The starting design is an 88-residue minibinder that lays its first and third helices against a DUF1127 domain-containing protein from Celeribacter. Every structure and outcome here is a computer prediction, and none has been measured in the lab.

Target sequence: MATFNQHLAARPSLFDGLNARFNALRSAVQHGLAQRAEANRVFAELAVMTDAELSDIGISRNSIRDIAREAGRMV

Starting binder: SNEKKSALVVQVTQKIIAAMEKHIAKGKREYGQDLSEYEGTVEKIKALLKEFTPESVSEAFPIARKSYAKLMKNQEPVERAARARNGQ

The predicted pose of the binder on its target:
């Protein structure tokens, strides 16, 4: 049964489609900023550890950046 | 790989726990300390890692790092006094 009402109904506005794309972009940017903030937080926490403390837990200061970056990716 | 990526921050947290357990065991064995507060914190961190979600891992790491720092600060004067006695 064909619906005659279809051609008389208002189409979703172009603004609805653009709003959806804008909100997706905003969400992606906010997510990336959250990831960066978490990576910076983890780096800062590891960076304040002394070389003796890092040795005690068995990590090198050279690996701190990679560890922090991965932590941010988990957000 | 995904295994390597997901493992790094968890591995660091596990290494911190292992170091905490080592120092707790030493403090109890050699100095007779009551370190049950730190043992409880280790168990909390382990529970968070067992959940293994981005949120639980993100929570576990700072607790582990801060608790380790607190434990080491608590143990520093005890270790120093022990070295002074044994170094004479």
């Amino acid at each position: 049964m064909a619906t005659f009402n279809q051609h008389l109904a208002a189409r979703p506005s172009l603004f609805d489609g653009l709003n959806a794309r804008f909100n997706a972009l905003r969400s992606a940017v906010q997510h990336g900023l959250a990831q960066r903030a978490e990576a910076n937080r983890v780096f800062a926490e590891l960076a304040v550890m002394t070389d003796a403390e890092l040795s005690d837990i068995g990590i090198s200061r050279n690996s701190i950046r990679d560890i922090a970056r991965e932590a941010g990716r988990m957000v | 790989s995904n295994e390597k990526k997901s493992a790094l921050v968890v591995q660091v947290t596990q290494k911190i726990i292992a170091a905490m357990e080592k120092h707790i065991a030493k403090g109890k064995r050699e100095y007779g300390q009551d370190l049950s507060e730190y043992e409880g914190t280790v168990e909390k961190i382990k529970a968070l890692l067992k959940e293994f979600t981005p949120e639980s891992v993100s929570e576990a790491f700072p607790i582990a790092r801060k608790s380790y720092a607190k434990l080491m600060k608590n143990q520093e004067p005890v270790e120093r006094a022990a070295r002074a006695r044994n170094g004479q």

Along binder helix 1, Val9, Val12 and Ile16 cover a hydrophobic strip formed by target Ile57, Ile59, Ile67, Ala71 and Met74. Farther along, binder Lys22 and His23 meet target Asp56. From helix 3, Phe61 and Arg65 face the target helix that carries Val42 and Glu45, while binder Tyr68 hydrogen bonds to Asp56.

Each round alters the current lead, the best design so far, and changes carry forward only if they improve on it.

## Round 1: Phe61Asp

Binder Phe61, which rests against target Val42, Glu45 and Leu46, becomes aspartate. The variant scores far below the starting design, and no reliable complex emerges. Replacing a large hydrophobic ring with a small acid probably removes packing and puts a negative charge near Glu45.

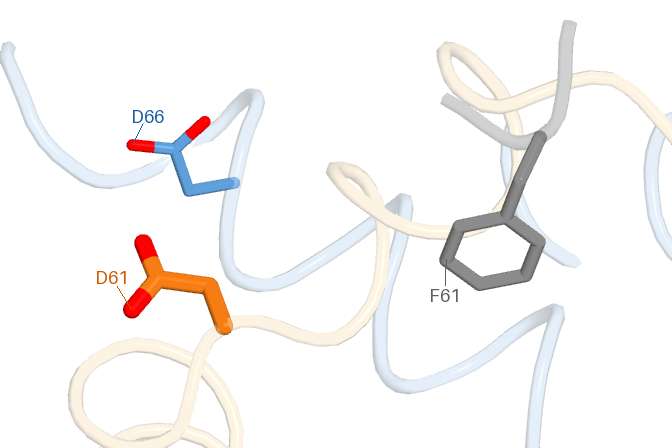
Phe61Asp near target Asp66, with the old binder laid onto the new pose, the old side chain in gray, the new one in orange and the target in blue. Each close-up shows one of several predicted models, with close polar atoms joined by dashes; the description keeps to bonds found in a majority of the models.

## Round 2: His23Asn and Arg65Trp

Binder His23 hydrogen bonds to target Asp56, while binder Arg65 forms a salt bridge with target Glu45 and touches Met49. Changing them to asparagine and tryptophan greatly reduces predicted binding and leaves the binder's placement uncertain. Two acidic target residues may have lost suitable partners, but either change could be responsible.

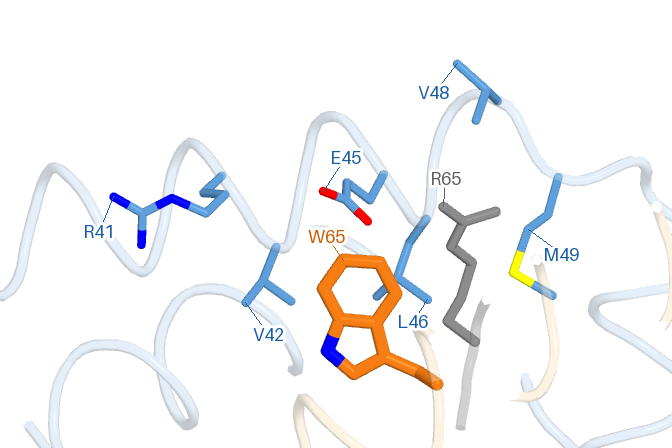
Arg65Trp among target Arg41, Val42, Glu45, Leu46, Val48 and Met49.

## Round 3: Ala19Gly and Lys66Gly

Glycine replaces both binder Ala19, which sits against target Asp56 and Ile57, and binder Lys66, which only grazes target Glu45. The predicted effect is negative. Gly19 just brushes Asp56, and Gly66 makes no lasting contact. The missing methyl group at 19 may matter, as may glycine's tendency to loosen either helix.

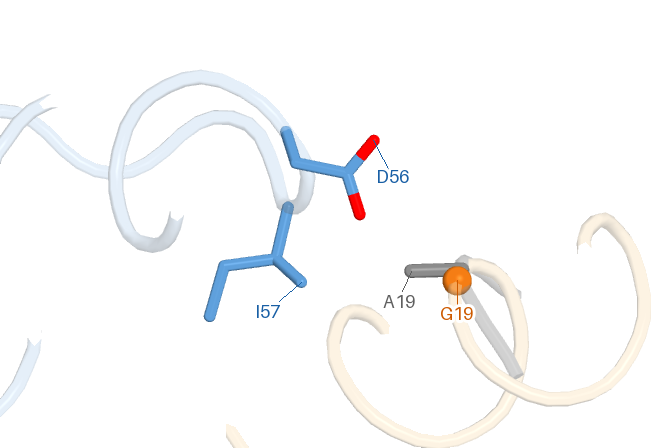
Ala19Gly beside target Asp56 and Ile57.

## Round 4: Val9Ala and Lys22Gly

Binder Val9 touches target Ala71 and Met74 and has a backbone hydrogen bond to Glu70, while binder Lys22 pairs with the charge of target Asp56. Trimming them to alanine and glycine is predicted to destabilize the complex severely. With no dependable pose to inspect, lost packing, a lost salt bridge and a floppier helix all remain possible causes.

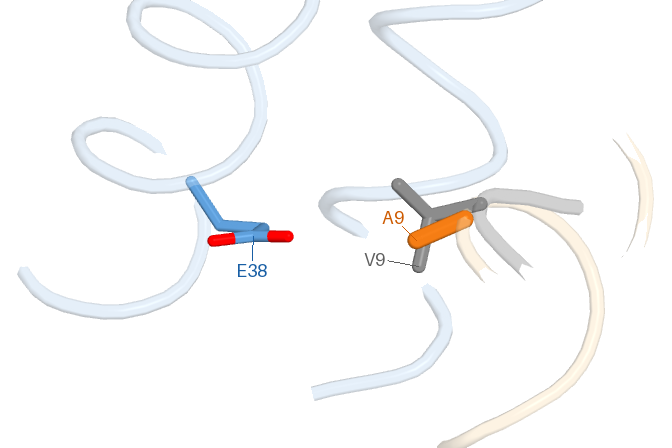
Val9Ala near target Glu38, with the old binder superimposed on the new pose.

## Round 5: Val12Leu and Phe61Trp

Binder Val12, against target Ile59 and Ile67, grows to leucine, and binder Phe61, against target Val42, Glu45 and Leu46, grows to tryptophan. The pair scores far below the current lead and finds no convincing position on the target. Both side chains stay hydrophobic, which suggests that size or shape matters at one or both sites.

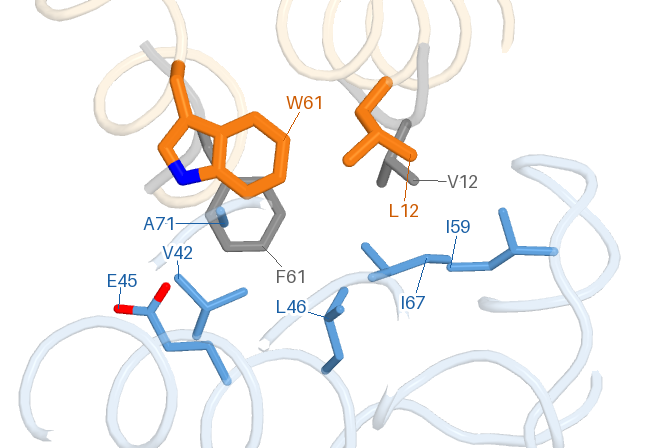
Phe61Trp and Val12Leu with target Val42, Glu45, Leu46, Ile59, Ile67 and Ala71.

## Round 6: His23Lys

Lysine takes the place of binder His23, which both leans on and hydrogen bonds to target Asp56. Predicted binding is sharply reduced, and the modelled arrangement is unreliable. Although lysine can pair with an acid, its flexible chain may be a poor substitute for a compact ring that holds a hydrogen bond donor in place.

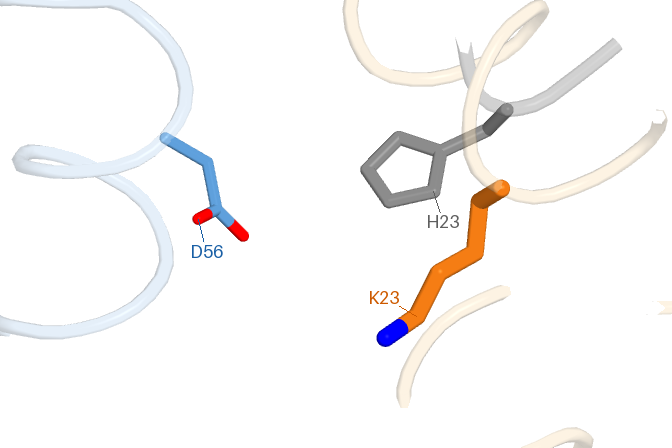
His23Lys beside target Asp56.

## Round 7: Phe61Tyr

This change adds a hydroxyl to binder Phe61, the ring facing target Val42, Glu45 and Leu46. The predicted effect is strongly negative, with no trustworthy docking. The site probably has little room for the extra group, or no good way to satisfy its polarity.

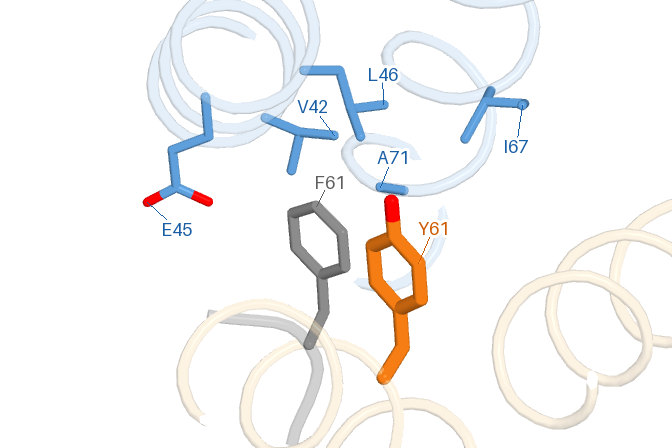
Phe61Tyr among target Val42, Glu45, Leu46, Ile67 and Ala71.

## Round 8: His23Arg

Binder His23, the hydrogen bond partner of target Asp56, now becomes arginine. The variant scores below the current lead. Arg23 forms a salt bridge with Asp56, but binder Lys22 loses its own, and binder Lys15 comes away from target Ile59. The longer side chain seems to gain its contact at its neighbors' expense.

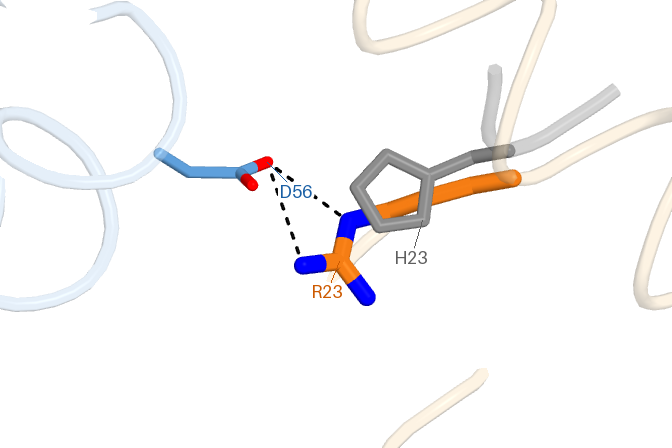
His23Arg beside target Asp56.

## Round 9: Lys15Asn

Binder Lys15, lying against target Ile59, becomes asparagine. Predicted binding is improved, and this variant becomes the current lead.

Asn15 nestles against target Ile57 and hydrogen bonds to its backbone, so a short amide appears well suited to the spot where the target helix turns into a loop. Other contacts shift too. Binder Phe61 trades target Leu46 for Ile67 and Ala71, binder Leu8 moves from target Glu70 to Asp66, and binder Arg65 loses its packing against target Glu45.

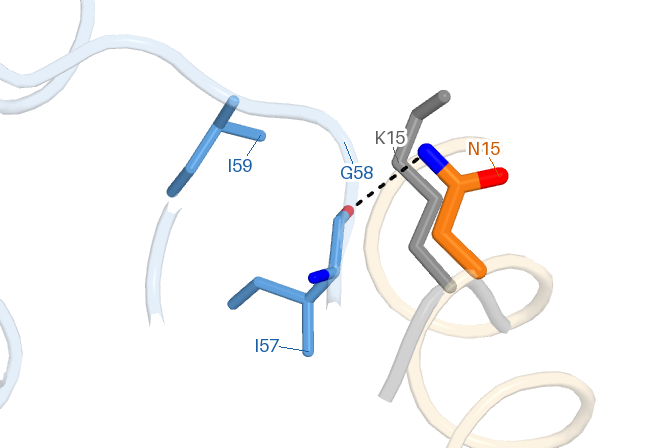
Lys15Asn with target Ile57, Gly58 and Ile59.

## Round 10: Ala19Asn and Ser58Met

In the current lead, binder Ala19 touches target Asp56 and binder Ser58 only skims target Met74. Changing them to asparagine and methionine is predicted to destabilize the complex greatly, leaving no well-defined pose. Crowding at position 19 is plausible, though the two changes cannot be separated here.

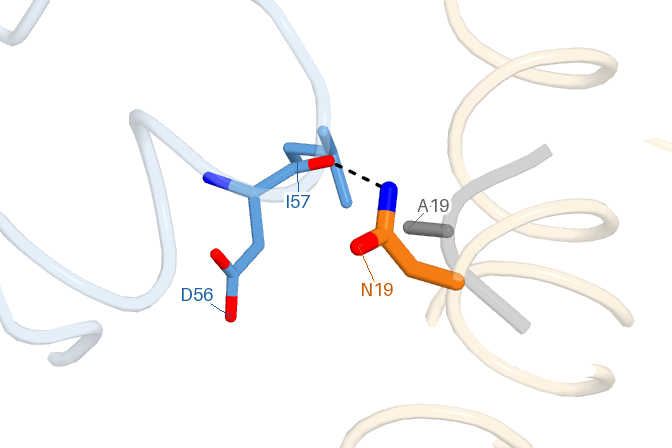
Ala19Asn beside target Asp56 and Ile57.

## Round 11: Ser58Leu

Binder Ser58, with its glancing contact to target Met74, becomes leucine. The variant scores above the current lead and replaces it, carrying Asn15 along. Leu58 settles against target Met74 and Val75, probably covering hydrophobic surface that serine is too small and polar to use.

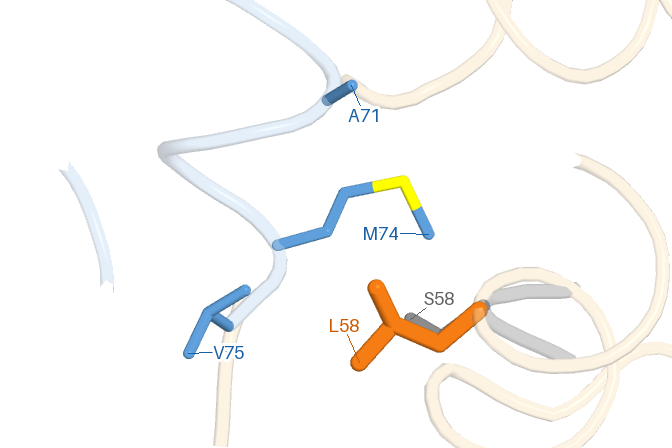
Ser58Leu with target Ala71, Met74 and Val75.

## Round 12: Val9Glu and Ala19Lys

Glutamate replaces binder Val9, which contacts target Glu70, Ala71 and Met74, and lysine replaces binder Ala19, next to target Asp56. Predicted binding is greatly reduced, and the binder cannot be placed with confidence. An acid on a hydrophobic patch beside Glu70 could explain this, as could a long side chain in alanine's small space.

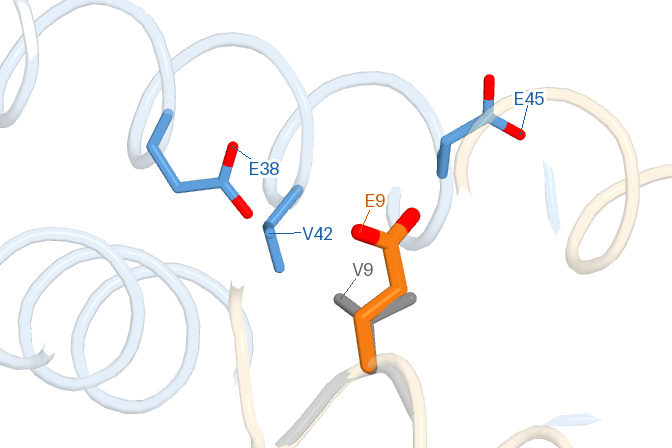
Val9Glu near target Glu38, Val42 and Glu45, with the old binder laid onto the new pose.

## Round 13: Asn2Tyr

Binder Asn2, a loop residue with no persistent target contact, becomes tyrosine. Predicted binding is essentially unchanged, and the current lead stays. Tyr2 does not engage the target either, which likely explains the indifference.

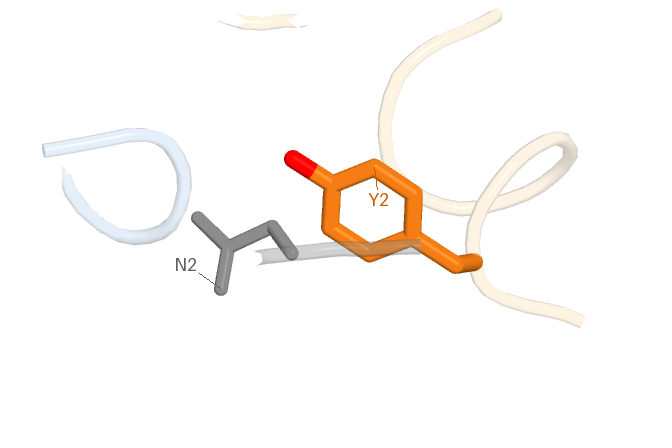
Asn2Tyr with the old binder superimposed on the new pose and no target residue close enough to draw.

## Round 14: His23Lys and Gln88Asn

Binder His23, hydrogen bonded to target Asp56, becomes lysine, and binder Gln88, off the interface at the chain's end, becomes asparagine. The variant scores far below the current lead.

Neither new residue holds on to the target, and Asp56 also loses its salt bridge with binder Lys22 and its packing with binder Tyr68. His23Lys is the likelier cause, given its effect alone in round 6.

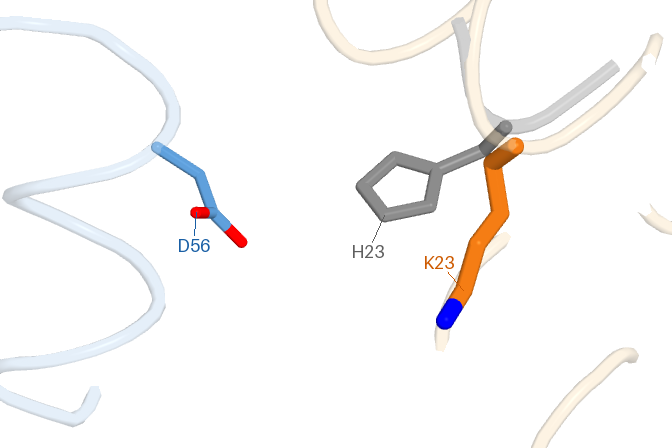
His23Lys next to target Asp56.

## Round 15: Phe61Tyr

Tyrosine is tried in the current lead, where binder Phe61 now touches target Val42, Ile67 and Ala71. The predicted effect is again strongly negative. Tyr61 keeps only the Val42 contact, consistent with a hydroxyl that stops the ring from seating between the target's helices.

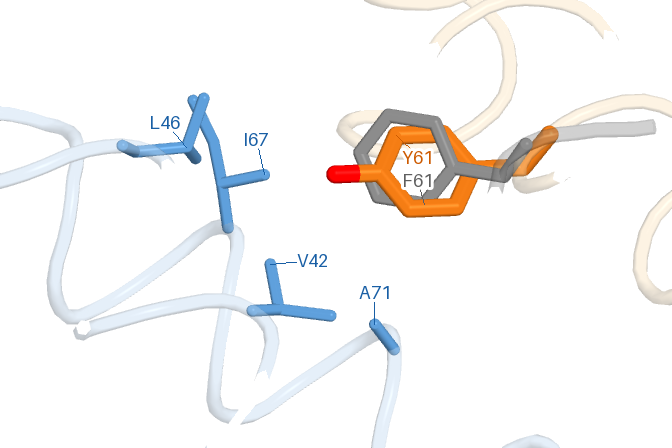
Phe61Tyr among target Val42, Leu46, Ile67 and Ala71.

## Round 16: Ser6Asn

Binder Ser6, in the loop before helix 1, rests on target Met74 and becomes asparagine. The variant scores about level with the current lead and is not kept. Asn6 still touches Met74, and binder Ala7, Leu8 and Val9 gain backbone hydrogen bonds to target Glu70. The contacts do not explain why these bonds bring no net benefit.

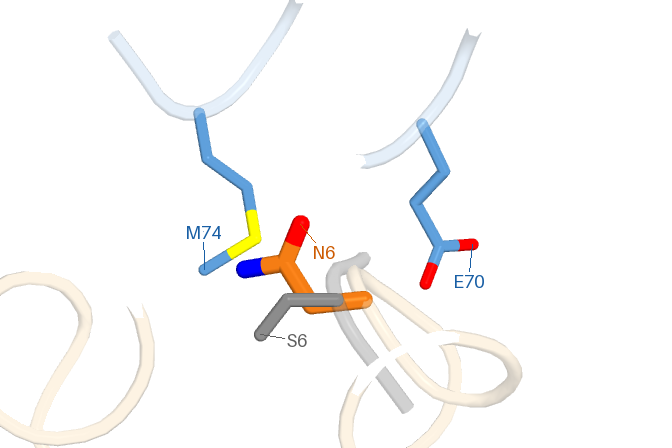
Ser6Asn with target Glu70 and Met74.

## Round 17: Asn15Gln

Binder Asn15, which touches target Ile57 and hydrogen bonds to its backbone, is lengthened by one carbon to glutamine. Predicted binding is reduced.

Gln15 bonds to the backbones of target Ile57 and Gly58 but no longer packs against Ile57. Binder Ala19 picks up that residue and binder Leu58 reaches target Glu38 and Ala71, yet binder Phe61 loses target Ile67 and Ala71. The longer amide may nudge the binder enough to unseat the ring.

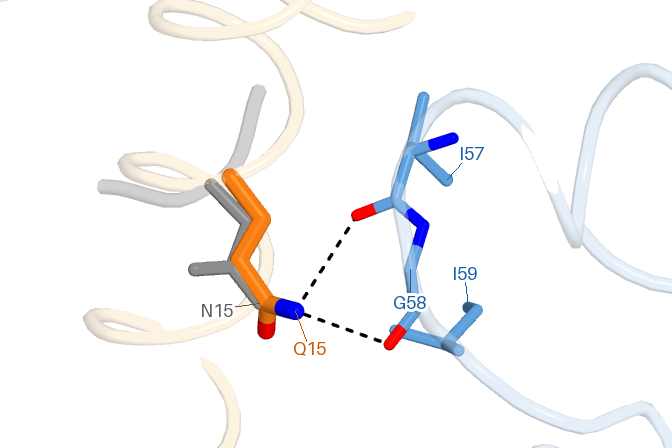
Asn15Gln with target Ile57, Gly58 and Ile59.

## Round 18: Ser6Ile

Isoleucine replaces binder Ser6 beside target Met74. This is predicted to destabilize the complex substantially. Ile6 hardly reaches Met74, and binder Phe61 loses target Ile67. Serine and asparagine are both good at capping the start of a helix while isoleucine is not, so the cause may lie in the binder's local shape.

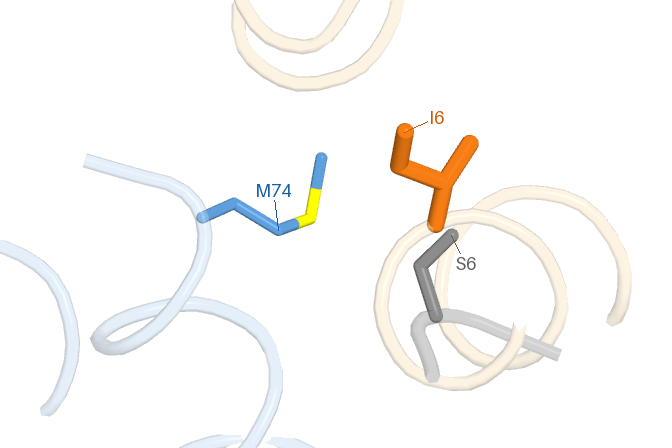
Ser6Ile beside target Met74.

## Round 19: Lys22Tyr and Pro62Ala

Binder Lys22, salt bridged to target Asp56, becomes tyrosine, and binder Pro62, which has no stable target contact in the current lead, becomes alanine. The pair is predicted to stabilize the complex, and both changes are kept.

Neither new residue makes lasting contact, but binder Leu58 gains target Glu38 and Ala71, and binder Arg65 gains target Leu46. Removing a proline may let helix 3 lie more snugly, although neither change is tested alone.

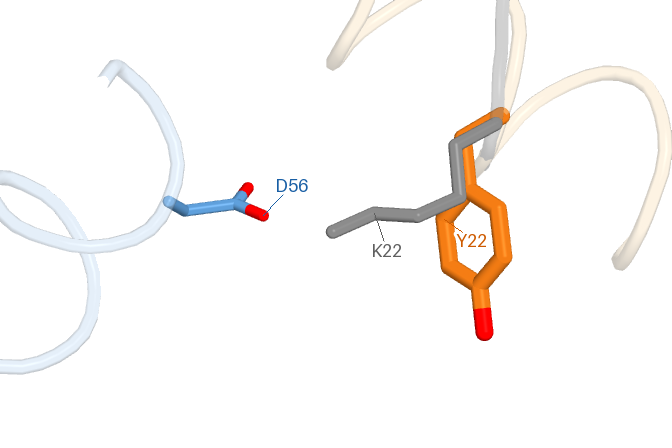
Lys22Tyr near target Asp56.

## What this target wants

The best design carries Lys15Asn, Lys22Tyr, Ser58Leu and Pro62Ala. It scores far above the start, and its interface is predicted with confidence.

Final binder: SNEKKSALVVQVTQNIIAAMEYHIAKGKREYGQDLSEYEGTVEKIKALLKEFTPESVLEAFAIARKSYAKLMKNQEPVERAARARNGQ

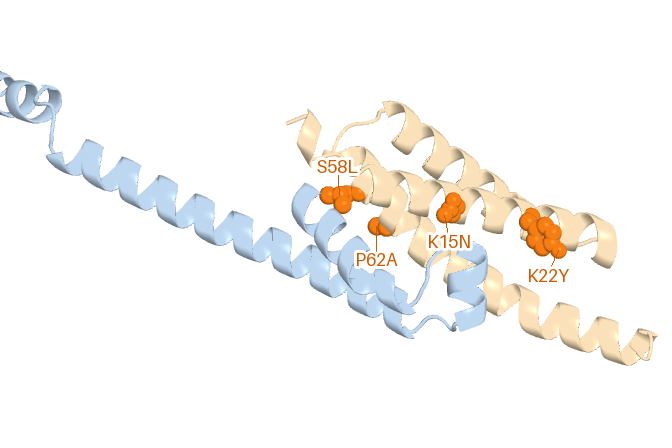
The whole final complex, with the target in pale blue, the binder in pale orange and side chains that differ from the start as orange spheres.

The predictions favor closely fitted hydrophobic side chains. On binder helix 3, that means phenylalanine at 61 against target Val42, Ile67 and Ala71, and leucine at 58 over target Met74 and Val75. On helix 1, Val9, Val12 and Ile16 cover the hydrophobic strip, with a small Ala19 beside target Asp56. The evidence for 9, 12 and 19 comes only from paired changes, and 16 is never varied.

Among the polar contacts, the predictions favor particular shapes: histidine at binder position 23 for target Asp56, and asparagine at 15 for the backbone of target Ile57. Binder Arg65 and Tyr68 also pair with target Glu45 and Asp56 respectively, though neither is tested alone. The salt bridge from binder Lys22 is dispensable, at least when Tyr22 and Ala62 arrive together.

In the binder, the predictions argue against a charge or hydroxyl at 61, a long basic side chain at 23, a longer residue than asparagine at 15, and isoleucine in place of a small polar residue at 6. An added hydrogen bond or salt bridge is worth weighing against the packing it disturbs, especially around Phe61.